Reading a minibinder's interface with a peptidase A2 domain

The surface our binder covers brings together the end of a helix, nearby loops and an exposed strand edge, with nonpolar side chains lying among polar and charged ones. It belongs to a peptidase A2 domain-containing protein from Rhizophagus irregularis. Every structure and every change in binding here is computed, and none has been checked by experiment.

Target: MKNEEKKTTAMRTELEVEDQLVSVIIDTGAAVSVITDKLRRRLNIPIFGKSKFRCIIANGQKIAALGKANITLRYKDELETLKEVEVIDSEEEDLILGNDIWKLYNAKINFEDHTLRIEEKGEIITIPVGYEREAIYESEESEDDEEYESNDEGEVFKMHQNFK

Starting binder: MEIYYFEFEGVEIEVDKDNFTPELRKKVYRKLKKKHPDKIGVYFESDDDYFDLYFIDENGEEDKLEKKKKQ

Here is the predicted structure of the unmutated complex.
């Protein structure tokens, strides 16, 4: 029997998040940056407020954010910034940086040399990016990786990440 | 500078209202969590004449911290 191997390709870079190295996801298709609750717990970061953020996972279910958190992102001596993120209820360990941060830094991705270039205080910071295939256990139940849907709670959010 | 002293079930917390940053909030949380691992968040409420601090448990319930006289 031929198995069907489903792989998800994510653009990633290593950043220091709360002084720990984390392979974060760069998602230019996401309007809002999110952290999973499992990663938040590992980084020992408190929730500080409520959120109206909702996302839609692969089975069509809406998941509300658990709240908001502040994380410190650092890249070498070149970047240190505080970012407010939405906390979602997931047992994956992921930080997904969306366009809310990339627009702030005028981000440009160069696919030829595999870099993310951002601007801060008039300086160009060049951060290497990679593409990782995320193997999951062989399952025919895996849904496709994107649904785009308008949310009654206000703003429309498209989540590229498949959260189970 | 406006210093507030709080106590919560054996954990003592001193905060400067004018400098209660996200970094200080993380420190308060980490100190609390060592003795009270069910807490997931820290919330505050302030105005010109008050500053109140709350801990949020895993059920989303808020516990207001008792203010103490000067430390």
């Amino acid at each position: 029997m031929k198995n069907e191997e489903k792989k998800t390709t994510a653009m990633r870079t290593e950043l220091e998040v709360e002084d720990q190295l984390v392979s974060v996801i760069i998602d230019t298709g996401a309007a809002v940056s999110v952290i999973t609750d499992k990663l938040r717990r590992r980084l020992n970061i408190p929730i500080f407020g409520k959120s109206k953020f909702r996302c839609i996972i692969a089975n069509g279910q809406k998941i509300a954010a658990l709240g908001k958190a502040n994380i410190t992102l650092r890249y070498k001596d070149e970047l240190e910034t505080l970012k407010e993120v939405e906390v979602i209820d997931s047992e994956e360990e992921d930080l997904i940086l969306g366009n809310d941060i990339w627009k702030l830094y005028n981000a440009k991705i160069n696919f030829e040399d595999h870099t993310l270039r951002i601007e801060e205080k008039g300086e160009i910071i060049t951060i290497p990016v990679g593409y990782e295939r995320e193997a999951i256990y062989e399952s025919e139940e895996s849904e496709d990786d994107e649904e785009y849907e308008s949310n009654d709670e206000g703003e429309v959010f498209k989540m590229h990440q498949n959260f189970k | 500078m406006e210093i507030y002293y709080f106590e919560f079930e054996g954990v003592e917390i001193e905060v400067d209202k004018d400098n209660f940053t996200p970094e200080l909030r993380k420190k308060v949380y980490r100190k609390l969590k060592k003795k009270h691992p069910d807490k997931i968040g820290v919330y505050f409420e302030s105005d010109d004449d008050y500053f109140d601090l709350y801990f949020i448990d895993e059920n989303g319930e808020e516990d207001k911290l008792e203010k103490k006289k000067k430390q």

The 71-residue binder lays its first helix across this surface and pairs its third strand with the target's backbone. Each mutant is made from, and compared with, the best design so far, which we call the template.

Binder Lys33, in the helix, only grazes target Arg41 and Asn44. Is it true that K33L would leave predicted binding unaffected?

Prediction: No, binding would drop, so the template stays. The mutant cannot be placed reliably on the target, leaving no contacts to explain why.

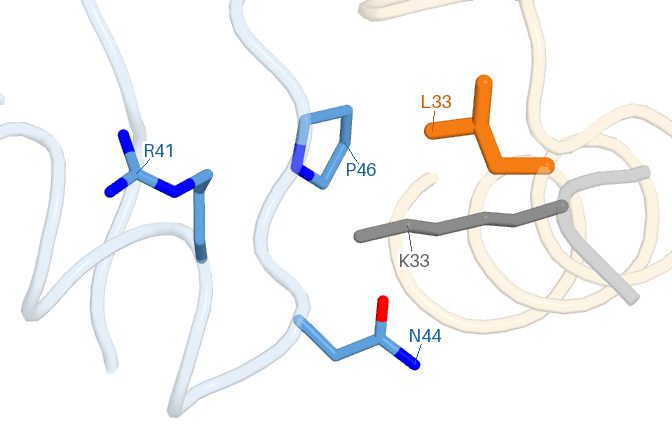
K33L overlaid on the template's pose, with the old side chain gray, the new one orange, and target Arg41, Asn44 and Pro46 blue. The close-ups each come from a single predicted structure, whose polar contacts are dashed; the text counts only contacts that most of the models share.

Binder Arg25, in the helix, rests on target Phe48 and hydrogen-bonds to Asn70. Binder Val42 pairs backbones with target Ile47, while binder Glu7 makes no lasting contact. What is the expected affinity change for E7D, R25Y and V42I together?

Prediction: An increase, and this becomes the template. Tyr25 keeps the arginine's partners, both it and Ile42 reach target Pro46, and binder Phe44 meets target Phe48, although binder Tyr29 loses target Ile45. Added nonpolar packing may help, but no single substitution can take the credit.

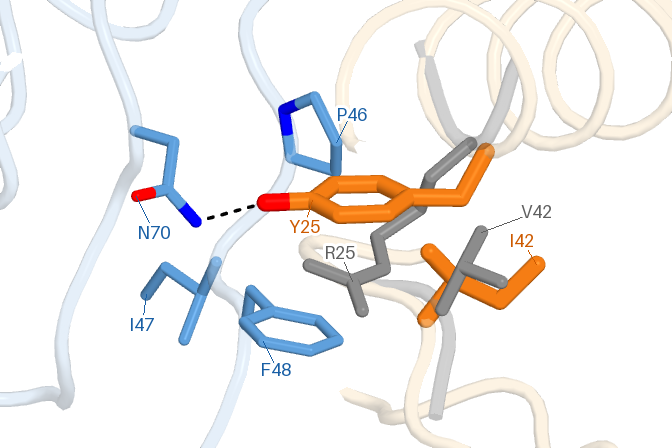
R25Y and V42I beside target Pro46, Ile47, Phe48 and Asn70.

Binder Tyr25 now touches target Pro46, Phe48 and Asn70. On the binder's pairing strand, Gly41 brushes target Pro46 and Ile47, and Tyr43 lies against target Gly49. Weaker or stronger: the modelled binder with Y25V, G41R and Y43F?

Prediction: Much weaker, with no dependable placement, and we keep the template. Arginine in place of glycine might crowd the paired strands, but the three effects cannot be separated.

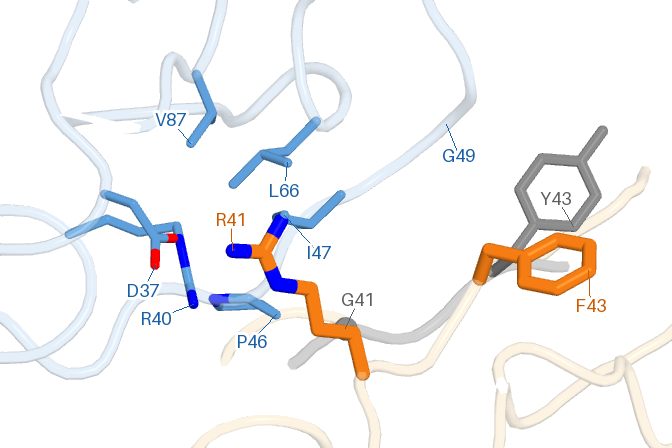
G41R and Y43F overlaid on the template's pose, near target Asp37, Arg40, Pro46, Ile47 and Gly49.

Y25S alone removes the ring that lies on target Pro46 and Phe48. Would it leave predicted binding unaffected?

Prediction: No, binding would rise, giving a new template. Ser25 touches target Phe48 but loses the bond to Asn70, and neither it nor binder Ile42 packs against target Pro46. Meanwhile, binder Phe20 and Pro22 reach target Phe48, and binder Tyr29 regains target Ile45. Serine may let the helix settle more comfortably.

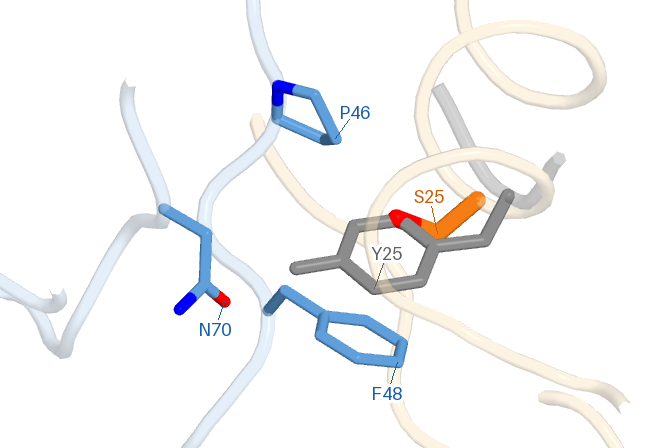
Y25S beside target Pro46, Phe48 and Asn70.

In this template, Lys33 still only skims target Arg41 and Asn44. What affinity change should we expect from K33L here?

Prediction: An increase, and we carry it forward. Leu33 rests against target Asn44, and binder Lys26 gains a hydrogen bond to target Thr72. The same substitution lost earlier, so its value apparently depends on the rest of the binder, perhaps on how the helix sits.

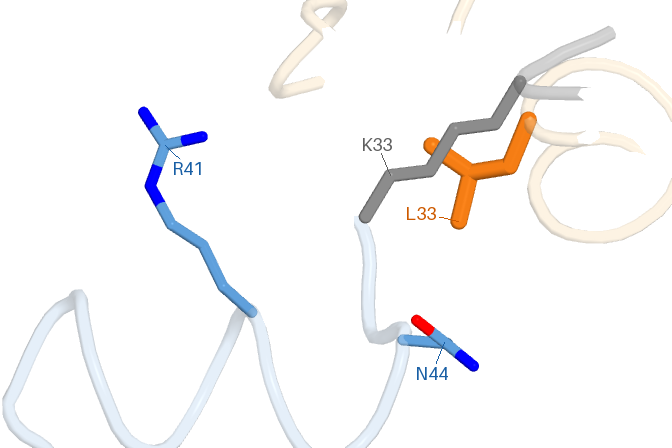
K33L beside target Arg41 and Asn44.

Binder Arg30, in the helix, forms a salt bridge with target Glu18 and hydrogen-bonds to the target backbone at Leu43 and Asn44. Binder Leu33 touches target Asn44, and binder Tyr43 touches target Gly49 and Lys50. Weaker or stronger: the modelled binder with R30N, L33F and Y43R?

Prediction: Much weaker, and the template stands. No trustworthy pose emerges. Losing the arginine's polar network is a plausible cause, though either companion substitution could contribute.

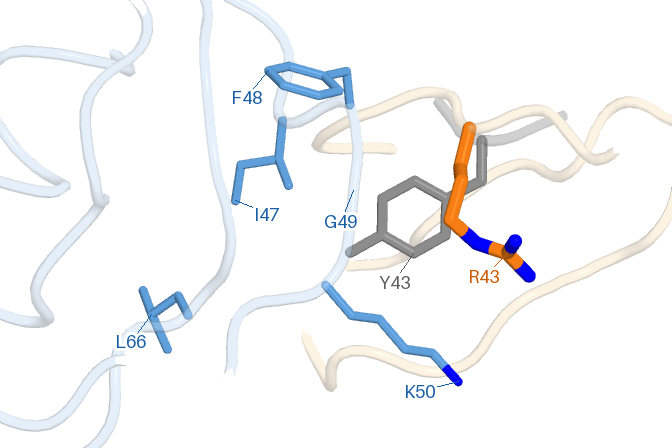
Y43R near target Ile47, Phe48, Gly49, Lys50 and Leu66.

Binder Phe44, on the pairing strand, leans on target Phe48. Is it true that F44A would leave predicted binding unchanged?

Prediction: No, binding would rise, and this mutant becomes the template. Ala44 has no persistent contact with the target. The aromatic pairing seems dispensable, but the contacts do not explain the gain.

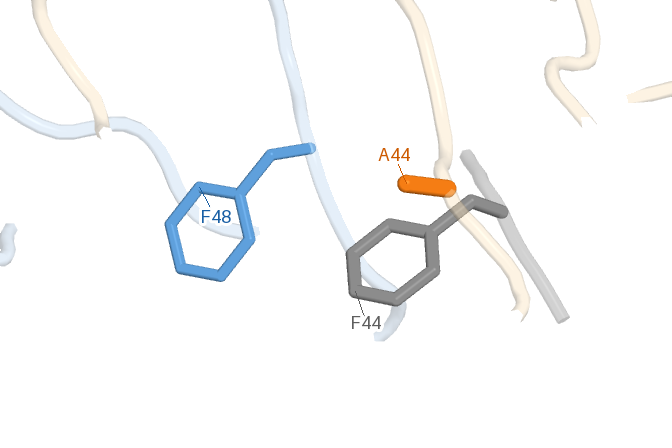
F44A beside target Phe48.

Binder Ser25 now just brushes target Pro46. What is the expected affinity change on restoring tyrosine with S25Y?

Prediction: A decrease, so serine stays. Tyr25 again covers target Pro46 and Phe48 and hydrogen-bonds to Asn70. A residue can gain contacts while the design suffers, perhaps because its bulk compromises the fit of the whole helix.

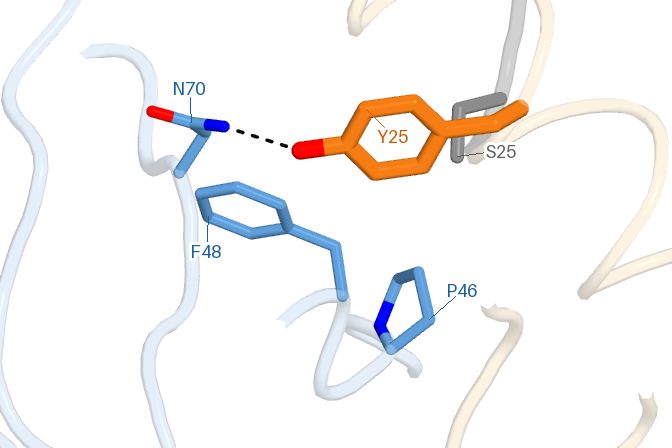
S25Y beside target Pro46, Phe48 and Asn70.

Binder Glu2 sits in a loop without lasting target contact. Weaker or stronger: the modelled binder with E2K?

Prediction: Much weaker, and we set it aside. Lys2 does not engage the target either, so the contacts offer no explanation. Reversing the charge might affect the binder's own fold.

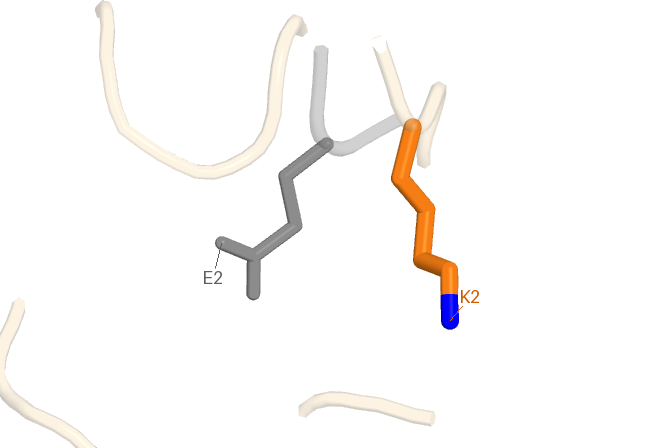
E2K, with no target residue close enough to draw.

Binder His36, in the loop after the helix, also lacks a regular target partner. Would H36F leave predicted binding unaffected?

Prediction: No, binding would drop sharply, so histidine remains. Phe36 finds no partner, although binder Phe20, Pro22 and Ser25 gain contact with target Phe48. Those changes do not account for the loss.

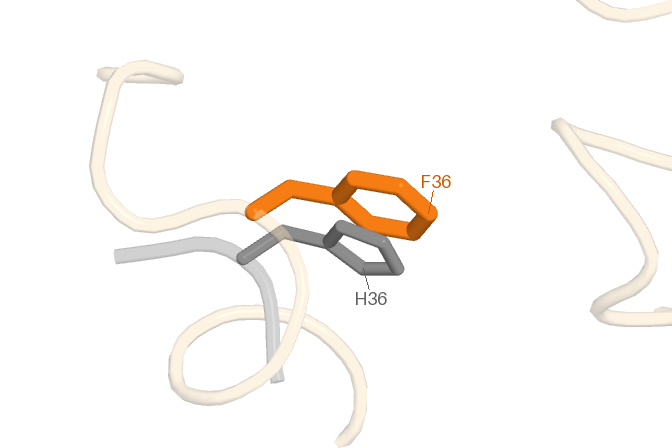
H36F, with no target residue close enough to draw.

Binder Ser25 grazes target Pro46, while Gly60 and Asp63, on the binder's fifth strand, have no stable target contacts. What is the expected affinity change for S25Y, G60K and D63H?

Prediction: A decrease, leaving the template unchanged. Tyr25 lies against target Pro46, Phe48 and Asn70, hydrogen-bonding to the last. Lys60 skims target Leu66, and His63 stays unengaged. Tyrosine was unfavorable alone and may be part of the cause.

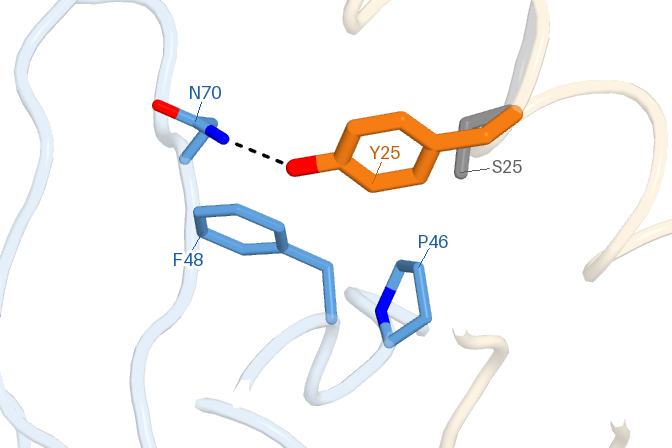
S25Y in the triple mutant, beside target Pro46, Phe48 and Asn70.

Now take binder Gly60, with no target partner, by itself. Weaker or stronger: the modelled binder with G60K?

Prediction: Much weaker, and glycine stays. Lys60 makes only glancing contact with target Leu66, which hardly explains this. Glycine may permit a backbone shape that lysine resists, though the triple mutant's milder loss suggests that the cost depends on context.

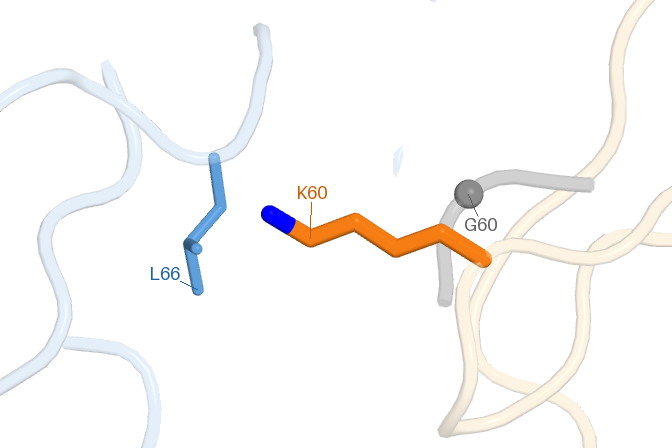
G60K near target Leu66.

Binder Arg30 links target Glu18 with the target backbone at Leu43 and Asn44. Is it true that R30W would leave predicted binding unaffected?

Prediction: No, binding would fall steeply, and we retain arginine. The mutant has no reliable pose. Tryptophan is bulky and uncharged, so it probably cannot reproduce that network.

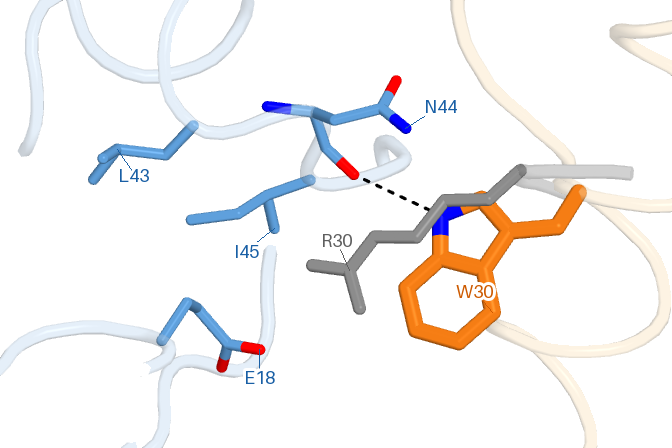
R30W near target Glu18, Leu43, Asn44 and Ile45.

One helical turn away, binder Lys26 forms a salt bridge with target Glu18, lies along target Pro46, and hydrogen-bonds to target Thr72 and the Asn70 backbone. What is the expected affinity change for K26N?

Prediction: A large decrease, so lysine stays. Asn26 keeps the target's Pro46 and Asn70 but loses Glu18 and Thr72. The site appears to need lysine's reach and positive charge.

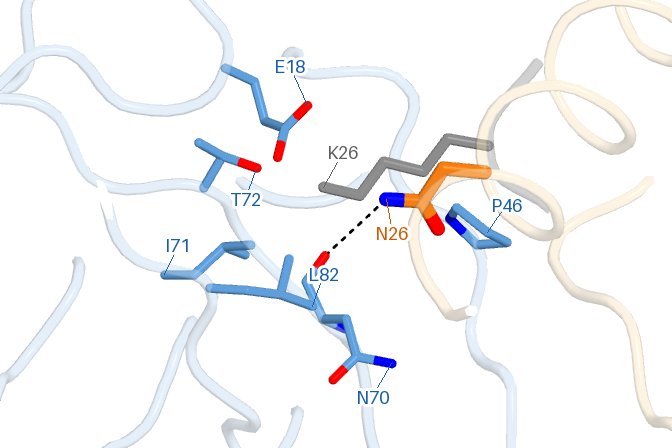
K26N among target Glu18, Pro46, Asn70 and Thr72.

Binder Ile40, on the pairing strand, hydrogen-bonds through its backbone to target Arg40 and Ile47, and its side chain nestles against that isoleucine. Weaker or stronger: the modelled binder with I40E?

Prediction: Much weaker, and the template holds. Glu40 keeps the backbone bonds and adds a salt bridge to target Arg40, but loses the packing on target Ile47 and approaches target Asp37. Repulsion and lost nonpolar contact probably outweigh the new bridge.

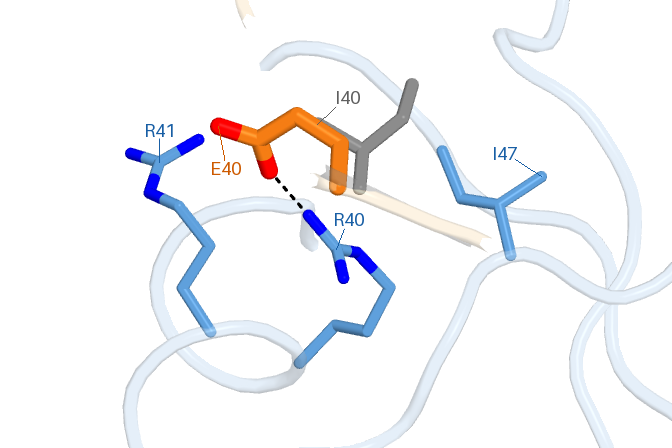
I40E beside target Arg40, Arg41 and Ile47.

Binder Ser25 lightly touches target Pro46, while binder Lys27 and Gly60 have no regular partners. Would S25Y, K27R and G60K together leave predicted binding unaffected?

Prediction: No, binding would drop greatly, and none is kept. Tyr25 contacts target Pro46, Phe48 and Asn70, Lys60 rests on target Leu66, and Arg27 remains unengaged. S25Y and G60K each lost alone, so we need not blame K27R.

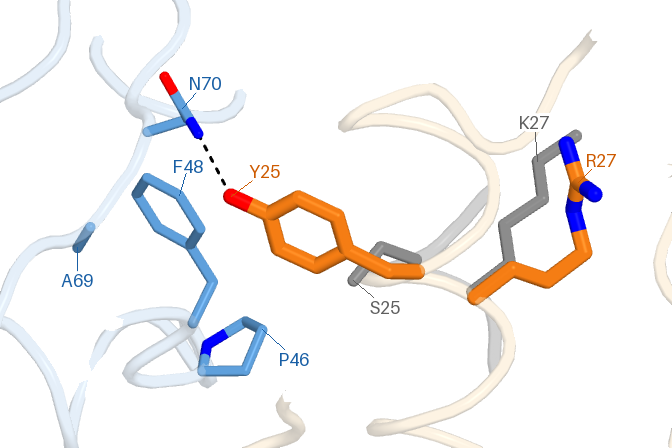
S25Y and K27R with target Pro46, Phe48, Ala69 and Asn70.

R30K preserves the positive charge where binder Arg30 engages target Glu18, Leu43 and Asn44. What is the expected affinity change?

Prediction: A decrease, so arginine remains. Lys30 still touches target Asn44 but makes neither the salt bridge nor the backbone hydrogen bonds. Charge alone seems insufficient: arginine's broad guanidinium group can serve several acceptors at once.

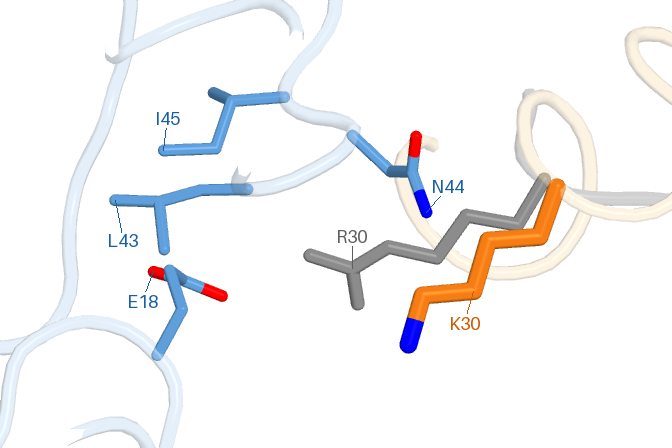
R30K near target Glu18, Leu43, Asn44 and Ile45.

The best design is therefore the template reached with F44A. It carries E7D, R25S, K33L, V42I and F44A, has a confidently modelled interface, and is predicted to bind far better than the starting binder.

Final binder: MEIYYFDFEGVEIEVDKDNFTPELSKKVYRKLLKKHPDKIGIYAESDDDYFDLYFIDENGEEDKLEKKKKQ

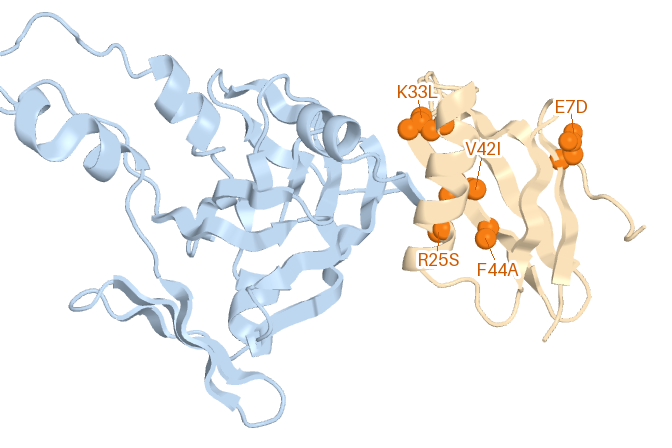
The final complex, with the target pale blue, the binder pale orange, and side chains that differ from the start as orange spheres.

What, then, does this target want? On the binder's helix, the predictions favor Lys26 and Arg30, long positive side chains that share target Glu18 and donate hydrogen bonds around it. Packing comes from binder Pro22 on target Asn70 and Leu82, binder Tyr29 on target Asn44 through Pro46, and, in this background, binder Leu33 on target Asn44. On the binder's strand, Ile40 and Ile42 pair backbones with target Ile47, and a nonpolar side chain is favored at 40.

The predictions also prefer small residues to aromatic ones near target Phe48, with serine at binder position 25 and alanine at 44. They argue against shortening binder Lys26, replacing binder Arg30 even with lysine, or putting an acid at position 40. They also favor keeping binder Glu2, His36 and Gly60, where the substitutions tried are costly even though the original residues make no lasting contact with the target.